# A nanobody against a RelE/StbE family toxin

The starting design is a 125-residue nanobody (VHH) that sits, mainly through CDR3, on a type II toxin-antitoxin mRNA interferase toxin of the RelE/StbE family from Candidatus Collierbacteria.

Starting design: DVQLVESGGGLVQPGGSLRLSCAASGRTSSTNAYGWFRQAPGKAREFVVAITSSGITKDAVSLEGRFTISRDNAKNTVYLQINSLRPEDTAVYYCASSRITSRGLLGREGIYDYWGQGTLVTVSS

Target: MKITLSSKAERQYKSLGKAVQIITTKRIRDLGNGERIQEKKLSGYKDIFRTRVGDYRLVYKKTSTEVFIVLIGHRREIYRLLKDLF

Co-folded model of the target and the binder:
Amino acid sequence: MKITLSSKAERQYKSLGKAVQIITTKRIRDLGNGERIQEKKLSGYKDIFRTRVGDYRLVYKKTSTEVFIVLIGHRREIYRLLKDLF
Amino acid sequence: DVQLVESGGGLVQPGGSLRLSCAASGRTSSTNAYGWFRQAPGKAREFVVAITSSGITKDAVSLEGRFTISRDNAKNTVYLQINSLRPEDTAVYYCASSRITSRGLLGREGIYDYWGQGTLVTVSS
């Protein structure tokens, strides 16, 4: 599947420590492969999912052909960041 | 899996031009970006130019626009046009592919899943 990061998610990715970037990149690749991952549909948002990367959360939309990474953020901030976008 | 085979390298004179090819085969339908990298002897591999499946391009600023990427989707082939060749362009040139498309990340080696064997470009001094 095609994988695209939002402009905000791109900036968030660049600010992660290298170890977290590596794990995040692997998780993003797993999503693109259609791998079974632990994901949760976010209540109150249409077709938005999240999965864990350590203390961070990867928030995304997906279709049959694409994954769009909306946000990458610390678990303590991720719901505030979501509310600011919607 | 995606297999990438570069060709078109060789010996060229300074000021000349060269076109490299990268033939992609295998599961290419999941490829969202192609990139060119190069590695001079004894140096780290560096980003040259990339193109996304939507046609968005990114090039390394230090190369001053002398490197142009294009693709032919019908042939699953990506091209690198190198103009105004300089001795410092001497390197092994690698084609790489990724399922990730984000213009700001196209220059990062870590997002590329598959790599070709490389093709040598030598610019005479």

Numbering is sequential along each chain and follows no antibody scheme. Binder Arg99 and Thr101 form backbone hydrogen bonds with Ile3 in the target's N-terminal strand. Binder Ile100 rests against target Ile3 and Ile28, and CDR1 Asn32 against target Lys2. On the target's helices, binder Ser102 and Gly104 hydrogen-bond to Glu10, binder Leu105 lies across Glu10, Tyr13 and Lys14, and binder Gly110, Ile111 and Asp113 hold Arg29.

All structures and changes in binding here are computed predictions, not measurements. Each mutant is made from the best design so far, called the parent.

## 1. Mutant G104K

The bottom line on G104K is poorer predicted binding. Binder Gly104 hydrogen-bonds to target Glu10 through its backbone, and the mutant cannot be placed reliably. Although lysine could pair with glutamate, the loop may need glycine's flexibility, or nearby target Arg11 and Lys14 may repel it.

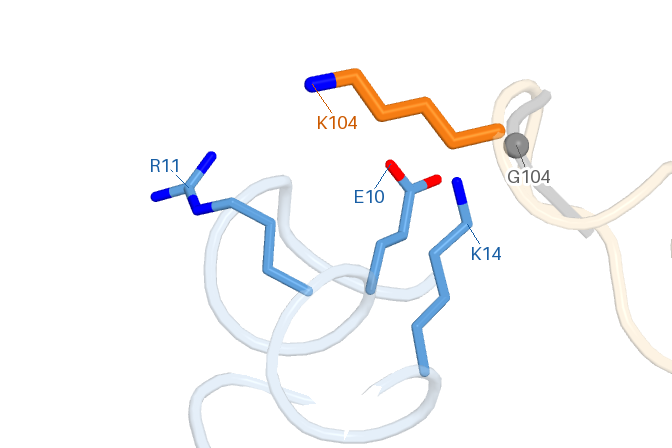
G104K, with the old residue in gray, the new one in orange, and target Glu10, Arg11 and Lys14 in blue. The close-ups each come from a single predicted structure, whose polar contacts are dashed; the text counts only contacts that most of the models share.

## 2. Mutant R99Y

Judged against the parent, R99Y confers diminished predicted binding. Binder Arg99 bonds to target Ile3 and Asn33 but lies near the like-charged target Arg29. Tyrosine removes that charge, yet the mutant's position is uncertain. A rigid ring may be unable to reach Asn33 as a flexible chain does.

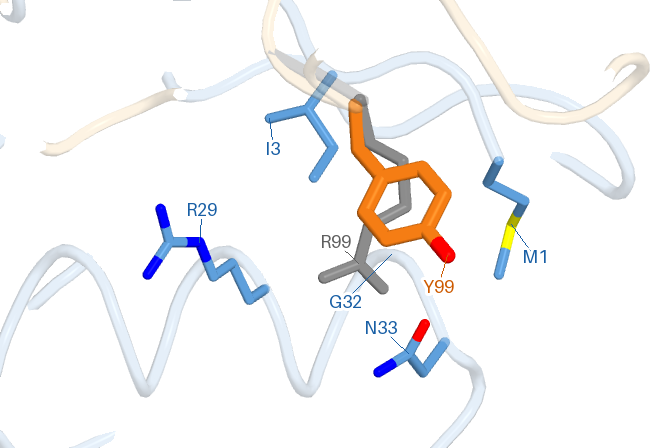
R99Y laid onto the parent's pose, near target Ile3, Arg29 and Asn33.

## 3. Mutant S102A

S102A, within CDR3, is predicted to disfavor binding. Binder Ser102 hydrogen-bonds to target Glu10, and alanine has no hydroxyl to offer the carboxylate. That loss is the likely cause, although the mutant yields no dependable structure.

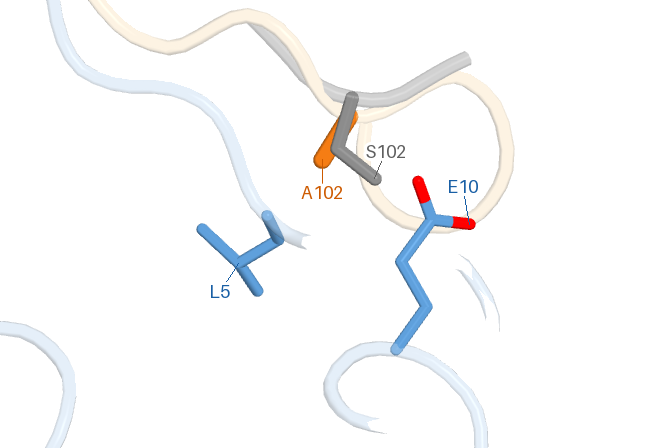
S102A beside target Leu5 and Glu10.

## 4. Mutant S102L

With S102L, predicted affinity goes down. Leucine also gives up the hydroxyl that binds target Glu10, and it puts a bulky nonpolar group beside a charge. Its contacts are unresolved, but both substitutions suggest that this site needs a small hydrogen-bond donor.

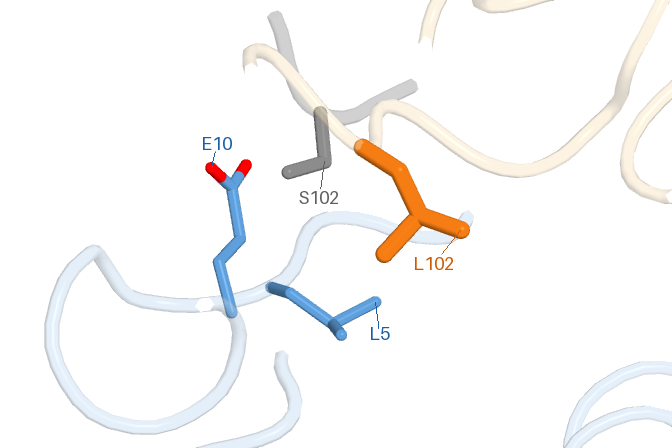
S102L beside target Leu5 and Glu10.

## 5. Mutant T101F

T101F leaves predicted binding about the same. Like threonine, binder Phe101 bonds to the backbone of target Ile3 and leans on Thr4. It adds a backbone bond to target Leu5, and the backbone of binder Arg103 gains one to Glu10. The extra contacts bring no clear benefit, and the parent stays.

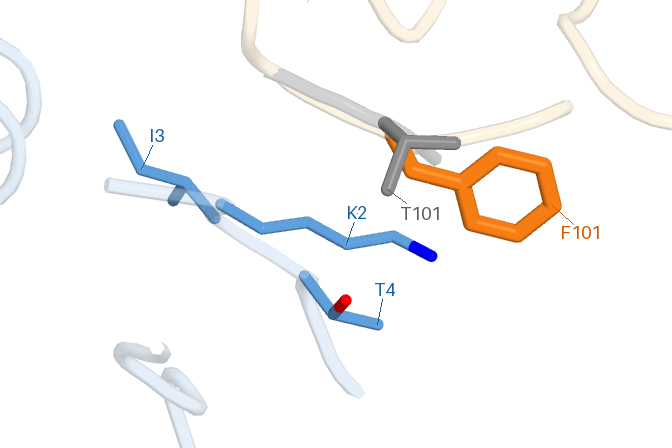
T101F alongside target Lys2, Ile3 and Thr4.

## 6. Mutant L105T

Compared with the parent, L105T is expected to bind less well. Binder Leu105 covers target Glu10, Tyr13 and Lys14, whose ring and aliphatic stems offer a nonpolar surface. The mutant has no well-defined placement, but threonine is probably too short and polar for this patch.

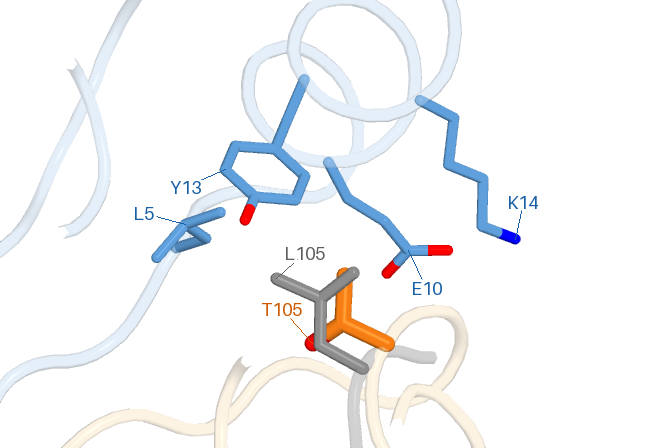
L105T facing target Leu5, Glu10, Tyr13 and Lys14.

## 7. Mutant T101D and D113W

Together, T101D and D113W are predicted to disfavor binding. In the parent, binder Thr101 touches target Thr4 and binder Asp113 forms a salt bridge with target Arg29. The edits put a charge beside the strand and remove the bridging carboxylate. The resulting complex is uncertain, and neither edit can be blamed alone.

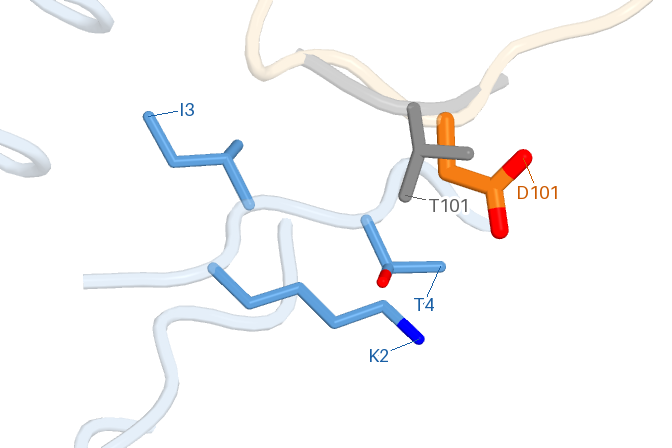
T101D alongside target Lys2, Ile3 and Thr4.

## 8. Mutant D113F

Predicted affinity drops with D113F. Binder Asp113 both lies against target Arg29 and pairs with its charge. A phenyl ring could in principle stack on arginine, but no convincing arrangement emerges, which suggests that the salt bridge matters.

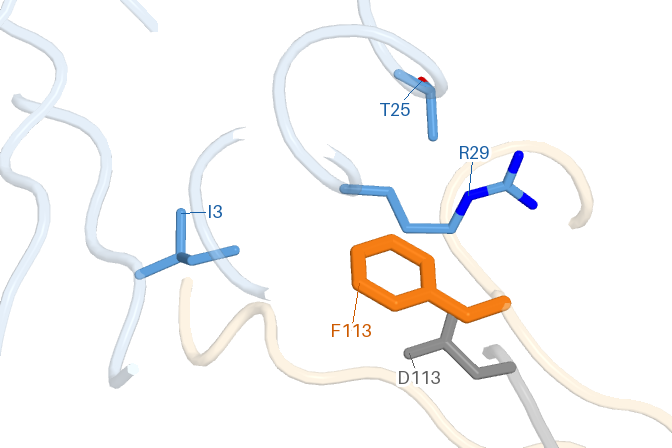
D113F near target Ile3, Thr25 and Arg29.

## 9. Mutant I111G

For I111G, the result is poorer computed binding. Binder Ile111 hydrogen-bonds to target Arg29 through its backbone, which glycine could also do, so that contact does not explain the loss. The mutant's placement is unclear; the isoleucine side chain may help shape the loop.

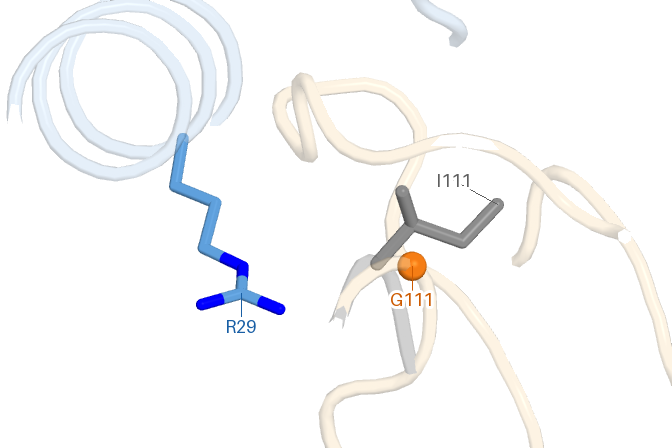
I111G laid onto the parent's pose, beside target Arg29.

## 10. Mutant T101A

Judged against the parent, T101A confers greatly improved predicted binding. Binder Ala101 keeps the backbone bond to target Ile3 and loses threonine's contact with Thr4. These contacts do not explain so large a gain, and since phenylalanine is tolerated here, simple crowding is a doubtful explanation. This mutant becomes the parent.

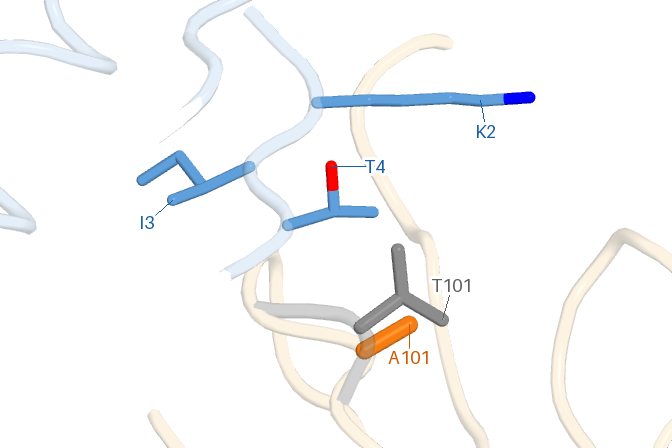
T101A alongside target Lys2, Ile3 and Thr4.

## 11. Mutant N32E and I111K

N32E in CDR1 with I111K in CDR3 strongly disfavors predicted binding. In the parent, binder Asn32 touches target Lys2 and bonds to the Ile3 backbone, while the backbone of binder Ile111 binds target Arg29. The mutant cannot be positioned with confidence. Lysine may repel Arg29, and glutamate cannot donate a hydrogen bond as asparagine can, but their effects cannot be separated.

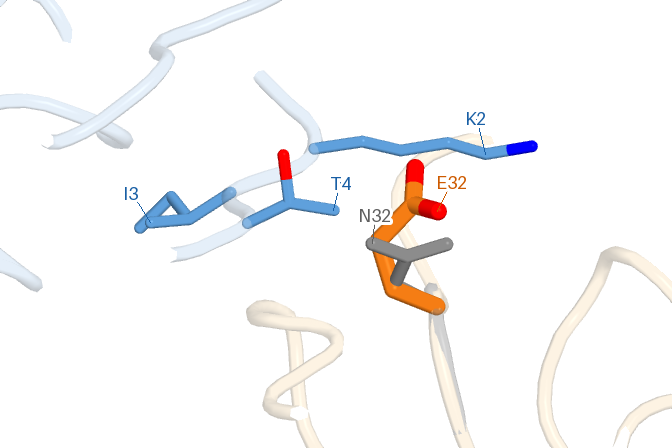
N32E laid onto the parent's pose, near target Lys2, Ile3 and Thr4.

## 12. Mutant R99Q and L105I

With R99Q and L105I, predicted affinity goes up. Binder Gln99 keeps the bonds to target Ile3 and Asn33 and adds one to the Met1 backbone. Binder Ile105 covers target Leu5, Tyr13 and Lys14, as leucine does in the parent, and binder Arg108 gains contact with Lys14. A neutral amide may suit the surroundings of target Arg29, but neither edit is tested alone. Both are carried forward.

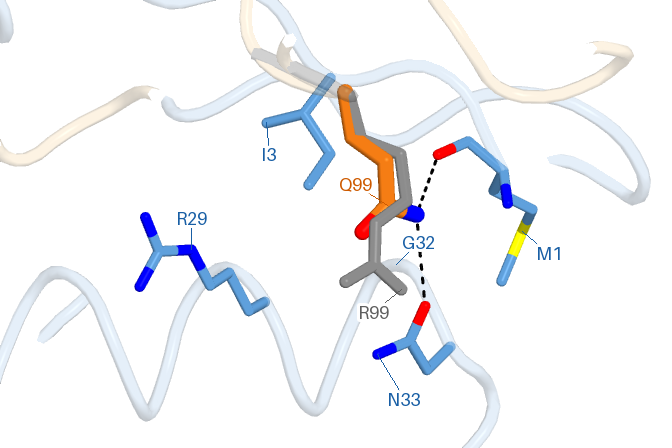
R99Q among target Met1, Ile3, Arg29 and Asn33.

## 13. Mutant S102L on the current parent

The bottom line on S102L in this background is far poorer predicted binding. Binder Ser102 now nestles against target Leu5 and Glu10, bonding to both the Leu5 backbone and Glu10. No trustworthy structure results with leucine, which is probably too large and cannot replace the hydroxyl.

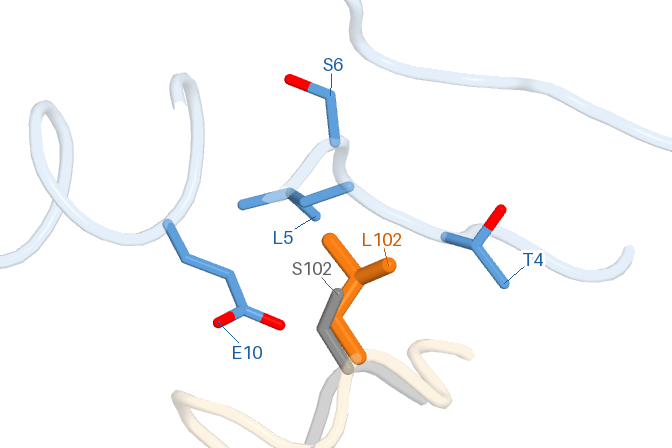
S102L laid onto the parent's pose, near target Thr4, Leu5, Ser6 and Glu10.

## 14. Mutant I105V

Relative to the parent, I105V diminishes modelled binding. Binder Ile105 reaches target Leu5, Tyr13 and Lys14, whereas valine meets Glu10 and Tyr13. The bond from binder Ser102 to Glu10 is also lost. As with threonine, a shorter side chain seems unable to span the patch.

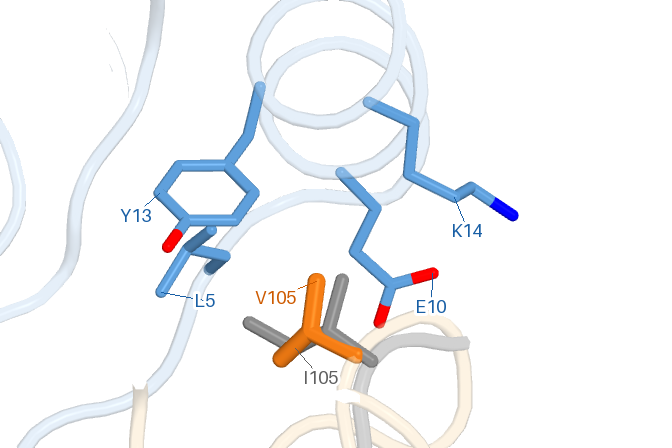
I105V facing target Leu5, Glu10, Tyr13 and Lys14.

## 15. Mutant I111V

I111V, within CDR3, is predicted to disfavor binding strongly. The backbone bond to target Arg29 goes, and valine only grazes Tyr13, Thr25 and Arg29. Binder Gln99 gains contact with target Ile3, but binder Ser30, Asn32 and Ser102 lose their bonds to target Met1, Ile3 and Glu10, respectively. Such widespread losses from removing one carbon suggest that Ile111 helps seat the whole interface.

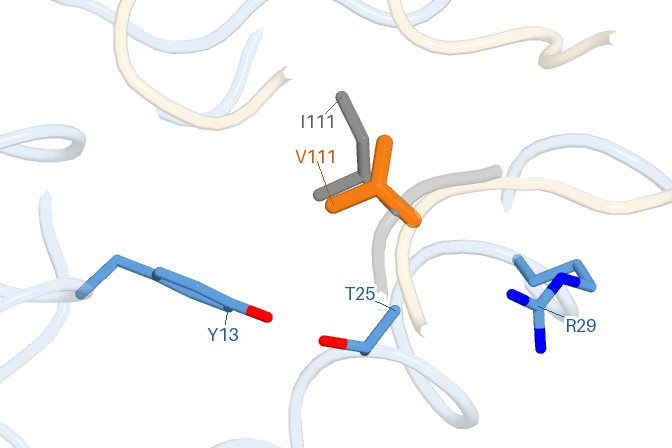
I111V near target Tyr13, Thr25 and Arg29.

## 16. Mutant R108N

Predicted affinity rises with R108N. Binder Arg108 lies against target Lys14, whereas asparagine hydrogen-bonds to target Gln21. Trading a contact between two positive residues for a neutral hydrogen bond plausibly explains the gain. The edit is kept.

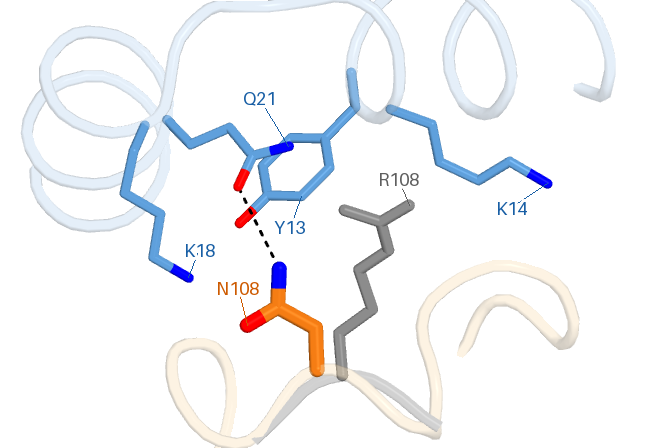
R108N near target Tyr13, Lys14, Lys18 and Gln21.

## The final design and what this target wants

The best design overall is mutant 16, which carries R99Q, T101A, L105I and R108N. Its predicted binding is far better than that of the starting design, and its interface is modelled with moderate confidence.

Final design: DVQLVESGGGLVQPGGSLRLSCAASGRTSSTNAYGWFRQAPGKAREFVVAITSSGITKDAVSLEGRFTISRDNAKNTVYLQINSLRPEDTAVYYCASSQIASRGILGNEGIYDYWGQGTLVTVSS

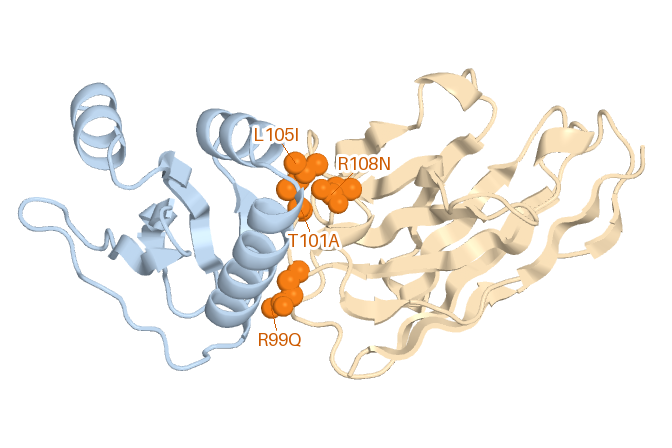
The final complex, with the target in pale blue, the binder in pale orange, and the side chains changed by R99Q, T101A, L105I and R108N as orange spheres.

The predictions favor a CDR3 that pairs its backbone with target Ile3 through binder positions 99 and 101, with hydrophobic Ile100 between them against target Ile3 and Ile28. Alanine does best of the residues tried at 101. At 99, a flexible polar side chain reaches target Asn33; glutamine serves well, though it is tested only together with L105I. Binder Ser30 and Asn32 add bonds to the target's N-terminal backbone.

On the helices, the predictions favor binder Ser102 and Gly104 for hydrogen bonding to target Glu10, and leucine or isoleucine at 105 to cover target Leu5, Tyr13 and Lys14. Neutral asparagine at 108 suits target Gln21, while binder Asp113 and the Gly110 backbone hold target Arg29. Binder Ile111 is worth keeping, probably for its support of the loop.

The predictions argue against removing the hydroxyl at 102 or the carboxylate at 113, shortening 105 or 111, and placing tyrosine at 99. Positive charge at 104 or 108, near the target's basic residues, also appears unfavorable.